# Fitting a nanobody to a charged helical surface

How does a binder grip a surface made mostly of charged and small polar side chains? This helical site on a Pseudomonas peptidase offers flexible lysines at one end, acidic residues at the other, and a low stretch of glycine, threonine and asparagine between them. Water suits all of these, so a binder must compete with it. Every structure and outcome described here comes from a model's prediction rather than from an experiment.

Target sequence: MALNKSTQELKKHLKGTATNLETTADEILKLASQMKEVDVTAVLQMVNRLYSDADQLKAYADEVRAKRIVRAKLP

Starting nanobody: QLQLVESGGGLVQAGGSMRLSCAASRNVDYYDMGWHRQAPGKQRELVAKIDDDEINYADSVKGRFTISRDNTKNTVYLQMNSLKVEDTAVYYCAAKPYSSDTTYWGQGTQVTVSS

Modelled complex:
């Protein structure tokens, strides 16, 4: 059975937010690589947190695709 | 960084077939993936796109071209059948995150259709 429209929109939103976090992390790494003096450990910790959160959102999107997470169909 | 690498282009006779591939460095299931083309002296135009649940084609290629993806290989394909000289162009793979206006482009692959 296909996902209802509200649930499909949730899945797309989760995927979009996950990629947005990944893109932000990529941009932070790029900016840090252009700096002469930067705390590499602190940058990597921030970036890894963003990637980890993106991975969690991807897992939720997989659960939506598998119908373990659904949004009620609006009347 | 998302990287896109096209392959499969070349010379083909009119009426022939060709399959283009776009290998991505990240899971293609998370992007609006598409193929665009640019003929000499013309603007780049959308040929086909595939997102999570929809496929769209330019009118000029409907019934002849098929976009598909293989998530296990992070690859998007463009199968081109019944090729015409007018299909001659550089073909570009494109990826757009669902929540962003940023489009990532490959470097392109040349397709030349000879009569």
């Amino acid at each position: 059975m296909a996902l209802n429209k509200s649930t499909q929109e949730l899945k797309k939103h989760l995927k979009g937010t996950a990629t947005n976090l990944e893109t932000t992390a990529d941009e932070i790494l790029k900016l840090a690589s252009q700096m002469k003096e930067v705390d590499v450990t602190a940058v990597l910790q921030m970036v890894n947190r963003l990637y980890s959160d993106a991975d969690q959102l991807k897992a939720y999107a997989d659960e939506v695709r598998a119908k373990r997470i659904v949004r009620a169909k609006l009347p | 960084q998302l990287q896109l690498v096209e392959s499969g282009g070349g010379l083909v006779q009119a009426g022939g077939s060709m399959r283009l591939s776009c290998a991505a460095s990240r899971n293609v299931d998370y992007y609006d993936m598409g193929w665009h083309r640019q003929a000499p002296g013309k603007q780049r135009e959308l040929v086909a796109k595939i997102d999570d649940d929809e496929i769209n084609y330019a009118d000029s290629v409907k019934g002849r071209f098929t976009i598909s993806r293989d998530n296990t290989k992070n690859t998007v394909y463009l199968q081109m059948n019944s090729l015409k000289v007018e299909d001659t162009a550089v073909y570009y793979c494109a990826a757009k995150p669902y929540s962003s206006d940023t489009t990532y482009w490959g470097q392109g692959t040349q397709v030349t259709v000879s009569s």

Numbering runs sequentially along each chain, without an antibody scheme. Initially, binder R26 in CDR1 pairs with target E22 and D26, while binder D29 and the CDR2 aspartates pair with target lysines. CDR3 rests against target K15 and G16. Each variant is made from the baseline, the best design so far, and compared with it.

## The loops along the target helix

The first variant combines Y to I at position 98 with Y to H at position 104, and is predicted to impair binding. Binder I98 still lies against target K15 and adds G16, but H104 gives up the tyrosine's faint contact with target T23. Binder D51 also loses its salt bridge to target K12. Neither change can be blamed separately.

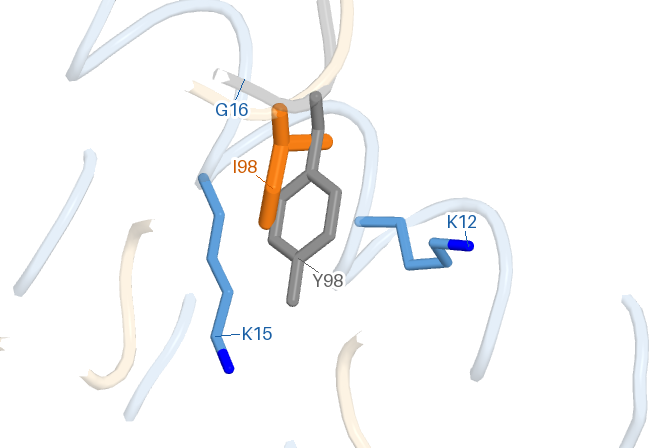
Y to I at position 98 beside target K12, K15 and G16, with the old side chain gray, the new one orange and target residues blue. Each close-up shows one of several predicted models, with close polar atoms joined by dashes; only those that persist from model to model count as bonds in the text.

R to Y at position 26 is predicted to weaken binding. The arginine forms salt bridges with target E22 and D26, whereas tyrosine only hydrogen-bonds to D26. A neutral hydroxyl is probably a poor substitute for a positive charge beside these carboxylates.

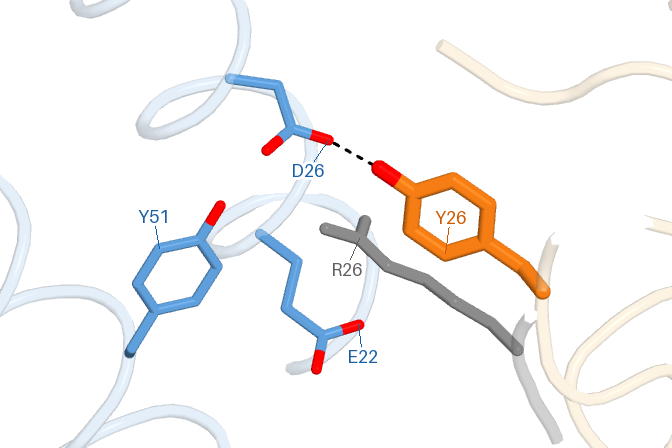
R to Y at position 26, with target E22, D26 and Y51.

S to G at position 99 is predicted to be harmless. The serine sits against target G16 and hydrogen-bonds to its backbone, while glycine makes no lasting contact. Those interactions seem dispensable here, but with no gain, the baseline keeps serine.

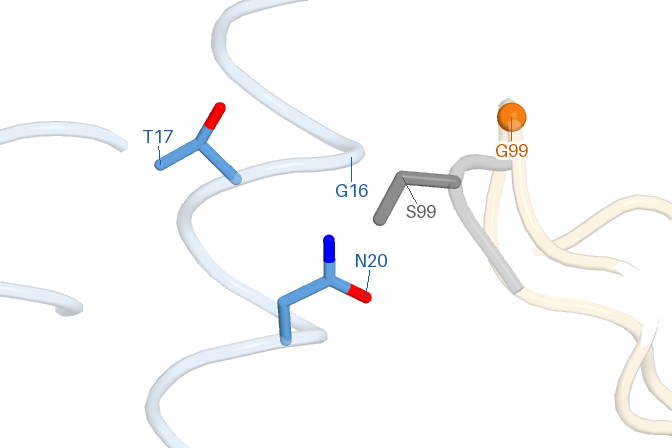
S to G at position 99, with target G16, T17 and N20.

Pairing D to G at position 52 with Y to F at position 104 gives a variant that is inferior by the score. Binder D52 bridges target K11 and K15 and leans on K12, all of which glycine forfeits. Binder F104 grazes target T23 much as tyrosine does, so the missing carboxylate is the likelier cause.

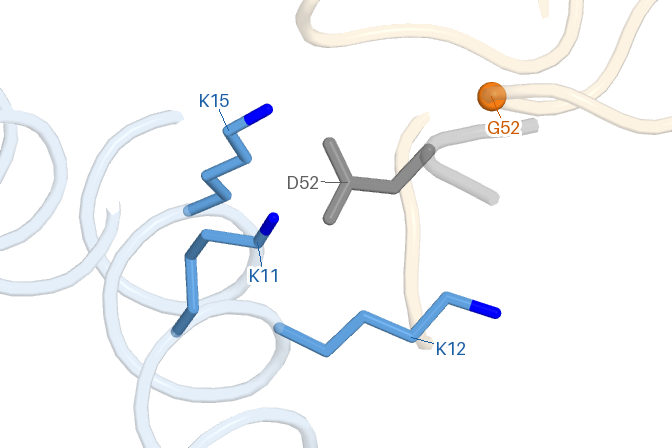
D to G at position 52, with target K11, K12 and K15.

Together, R to Y at position 26 and Y to R at position 30 are predicted to impair binding severely. In the baseline, binder R26 pairs with the acidic patch and Y30 lies against target K15 and K58. The variant cannot be placed reliably, so its contacts are unknown. It fares worse than the position 26 change alone, perhaps because those lysines repel R30.

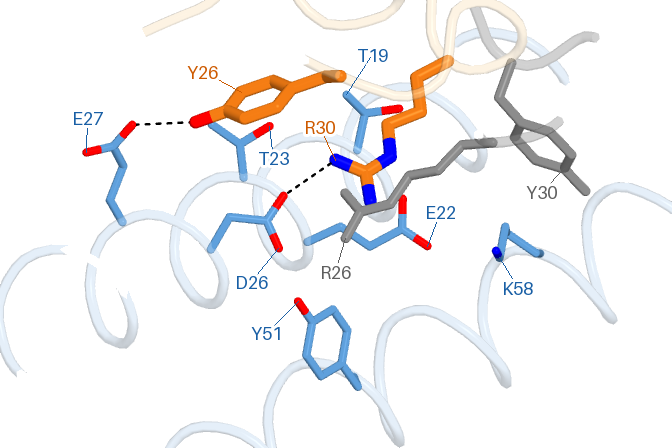
R to Y at position 26 and Y to R at position 30, with target T19, E22, T23, D26, E27, Y51 and K58.

D to L at position 52, made with Y to F at position 104, is predicted to be harmful. Leucine only brushes target K15, where aspartate forms salt bridges. Binder F104 has no stable contact, and binder D51 loses target K12. With either glycine or leucine at position 52 the variant suffers, suggesting that bulk cannot replace charge.

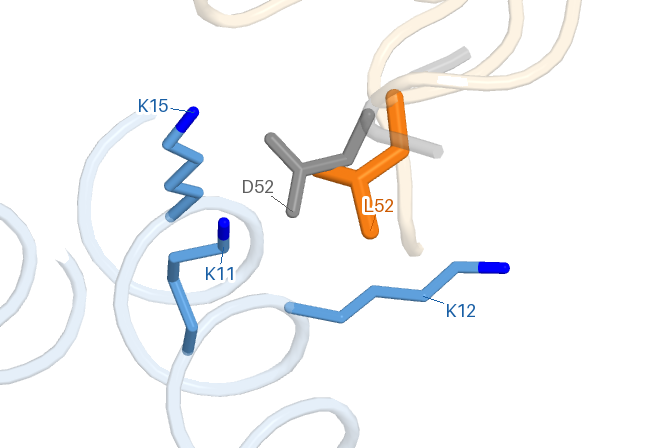
D to L at position 52, with target K11, K12 and K15.

The variant with P to L at position 97 and S to G at position 99 is far inferior by the score. In the baseline, binder P97 skims target T19 and S99 meets G16, but the variant has no dependable pose. Since the glycine alone is tolerated, suspicion falls on leucine or the combination, which may disturb the shape of CDR3.

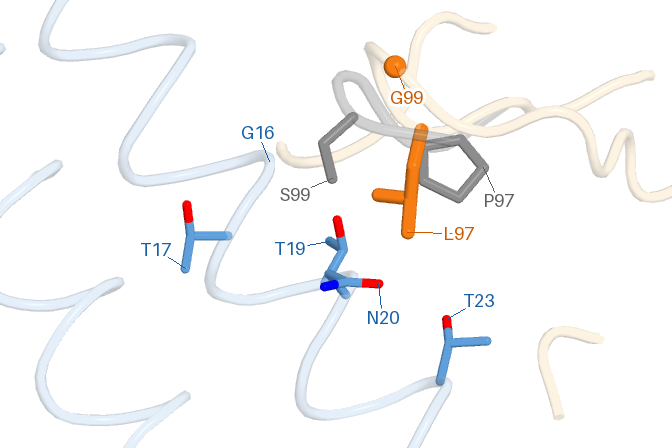
P to L at position 97 and S to G at position 99, laid onto the baseline pose beside target G16, T17, T19, N20 and T23.

## Around target K15 and K58, and the edge of CDR2

Y to N at position 30 is predicted to improve binding, and becomes the baseline. Asparagine keeps the packing against target K15 and K58 while adding hydrogen bonds to T19, E22 and K58. Its compact amide can both donate and accept, which plausibly suits this mixed polar spot. The backbone of binder N27 also gains a hydrogen bond to target K58. The improvement comes despite lost salt bridges from binder D29 and D51, and lost packing of binder Y31 against target T19.

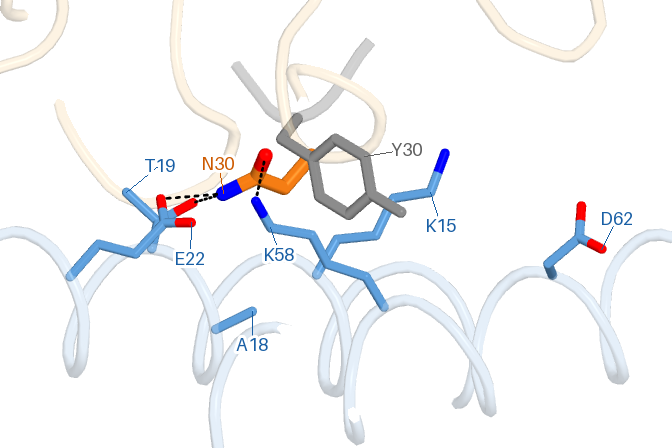
Y to N at position 30, with target K15, A18, T19, E22, K58 and D62.

D to T at position 53 plus Y to L at position 104 leaves predicted binding about the same, and is not kept. Binder D53, originally paired with target K12, has no regular partner in this baseline, and threonine only grazes target K11. Binder L104 drops a marginal contact with target T23. Little appears to be at stake at either position in this pose.

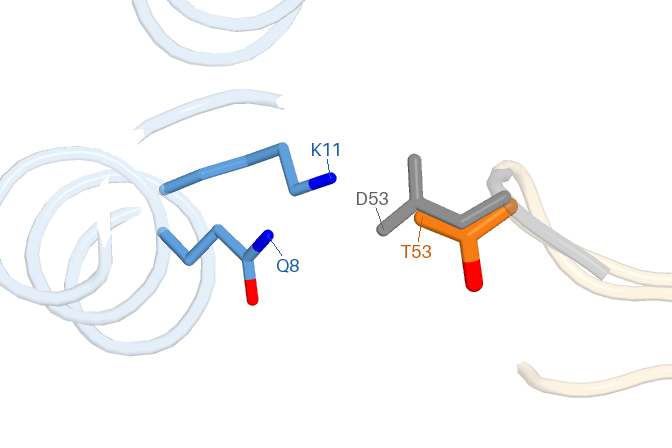
D to T at position 53, with target Q8 and K11.

Combining D to K at position 29 with N to Y at position 30 is predicted to weaken binding. The pose shifts, and binder residue 29 trades its backbone hydrogen bond to target K15 for a salt bridge with D62, close to the like charge of R65. Binder Y30 hydrogen-bonds to target D62 in place of the asparagine's network, while binder Y98 moves off target K15 onto G16. The new contacts apparently do not repay the losses.

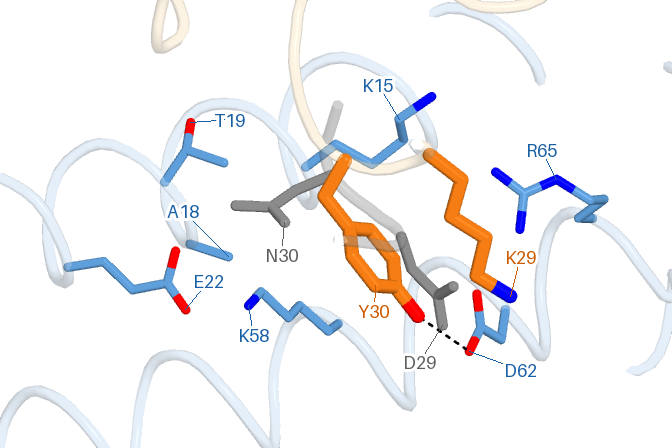
D to K at position 29 and N to Y at position 30, with target K15, A18, T19, E22, K58, D62 and R65.

The next variant carries N to G at position 30, D to S at position 53 and Y to R at position 98, and is predicted to be very harmful. No trustworthy pose emerges. Glycine removes the amide that engages target T19, E22 and K58, and arginine brings positive charge where tyrosine lies against target K12 and K15. Either could contribute.

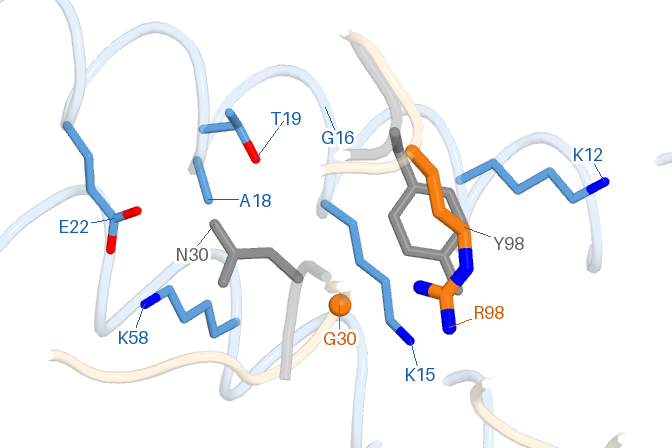
N to G at position 30 and Y to R at position 98, laid onto the baseline pose beside target K12, K15, G16, A18, T19, E22 and K58.

With N to M at position 30, D to Q at position 53 and E to D at position 54, the design is superior by the score, and all three changes carry forward. Methionine gives up the amide's hydrogen bonds but stays against target K15 and K58, whose long hydrocarbon stems can accommodate a flexible nonpolar partner. Binder Q53 packs against and hydrogen-bonds to target Q8, while position 54 remains out of contact. Binder Y31 regains target T19, and binder D51 again bridges target K12. The credit cannot be divided among the changes.

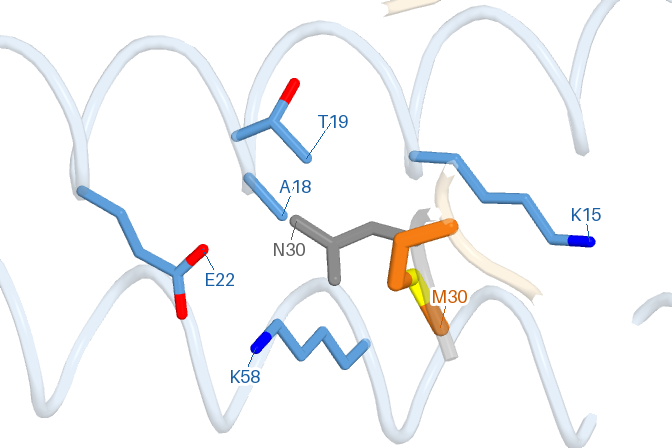
N to M at position 30, with target K15, A18, T19, E22 and K58.

## From the acidic patch to the middle of the helix

R to H at position 26 alongside Y to T at position 104 is predicted to impair binding. Histidine, shorter and mostly neutral, loses the arginine's packing against target E22 and salt bridge to D26. Binder T104 no longer reaches target T23. The result echoes the earlier tyrosine at position 26, pointing to a need for reach and positive charge.

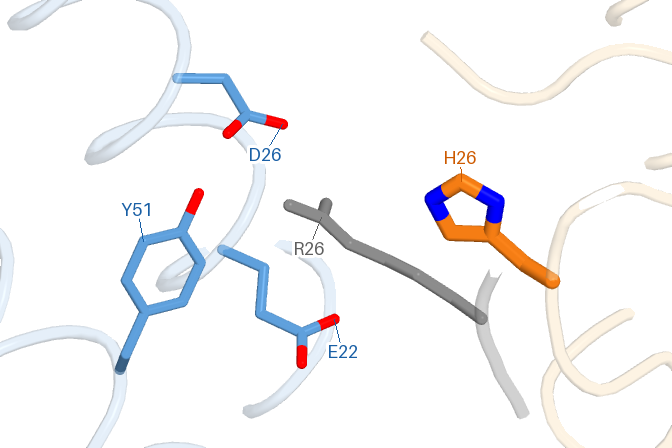
R to H at position 26, with target E22, D26 and Y51.

Q to E at position 53 and P to G at position 97 are together predicted to strengthen binding, giving a new baseline. Binder E53 leaves target Q8 and merely brushes K11, while G97, like proline, only skims target T19. The gains lie elsewhere: the backbone of binder S99 hydrogen-bonds to target N20, replacing that serine's bond to G16, and binder Y104 hydrogen-bonds to target T23. Glycine may let CDR3 settle differently, and glutamate may suit the nearby lysines, but neither effect is isolated.

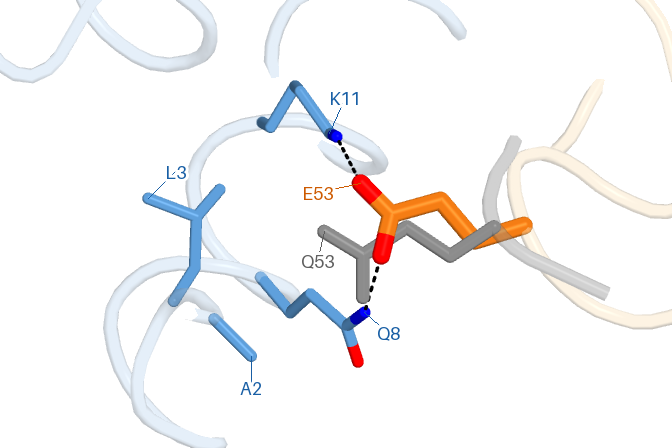
Q to E at position 53, with target A2, L3, Q8 and K11.

## The lysine-rich end

D to Q at position 51 is predicted to weaken binding greatly. The aspartate's salt bridge to target K12 disappears, and neutral glutamine finds no stable partner. CDR3 contacts also rearrange, with binder Y104 losing its hydrogen bond to target T23. Lost charge is a plausible cause, though the earlier N30 variant improves without this bridge, so the bridge alone may not explain the size of the drop.

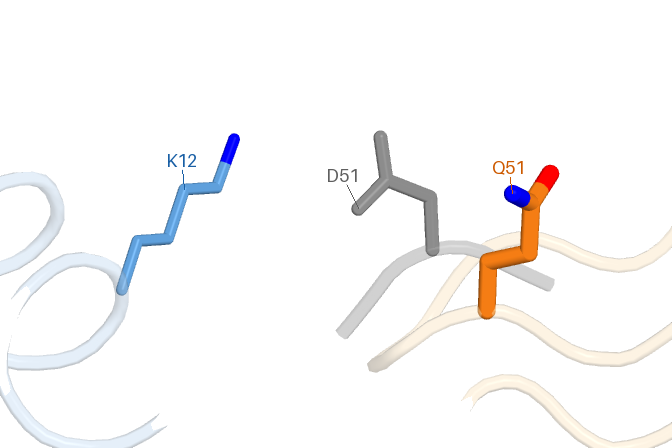
D to Q at position 51, with target K12.

A variant bearing M to Y at position 30, E to D at position 53 and S to G at position 99 is markedly inferior by the score. Tyrosine keeps the packing against target K15 and K58 and adds a hydrogen bond to D62, but binder D29 now sits near that same negative residue. Binder D53 and G99 make only glancing contacts. Binder D51 loses target K12, and binder Y98 loses target K15. The damage seems spread across the interface.

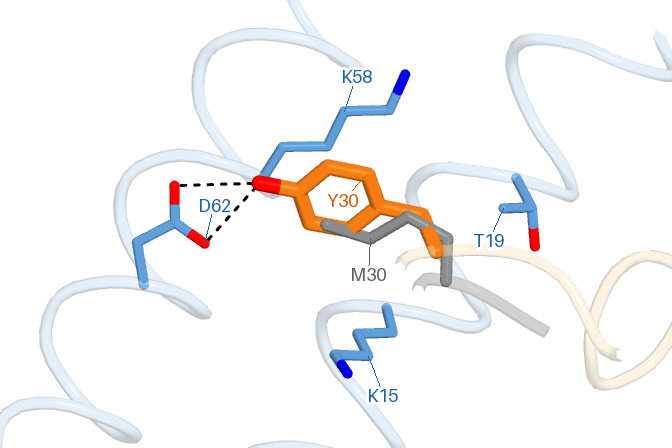
M to Y at position 30, with target K15, T19, K58 and D62.

## The whole interface

The best design overall carries M30, E53, D54 and G97. It is far superior to the start by the score, and its interface is predicted with moderate confidence.

Final nanobody: QLQLVESGGGLVQAGGSMRLSCAASRNVDMYDMGWHRQAPGKQRELVAKIDDEDINYADSVKGRFTISRDNTKNTVYLQMNSLKVEDTAVYYCAAKGYSSDTTYWGQGTQVTVSS

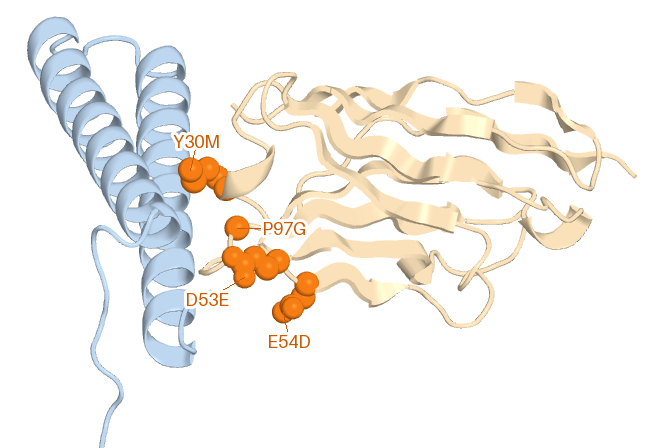
The final complex, with the target pale blue, the binder pale orange and side chains that differ from the start as orange spheres.

The predictions favor matching charge at both ends of the site: a long, positive R26 on the binder facing target E22 and D26, and acidic D51 and D52 facing target K11, K12 and K15. At binder position 30, against target K15 and K58, they prefer asparagine to tyrosine, and methionine does well in combination with other changes. In the middle, binder Y31 and Y98 supply packing, and a CDR3 containing G97 reaches target N20 and T23, though these residues are not tested singly. Binder position 53 accepts several polar side chains.

The predictions argue against neutralizing the charged anchors, placing positive side chains beside the target's lysines, or putting a bulky residue such as leucine at position 97, although the last two warnings rest on combined changes.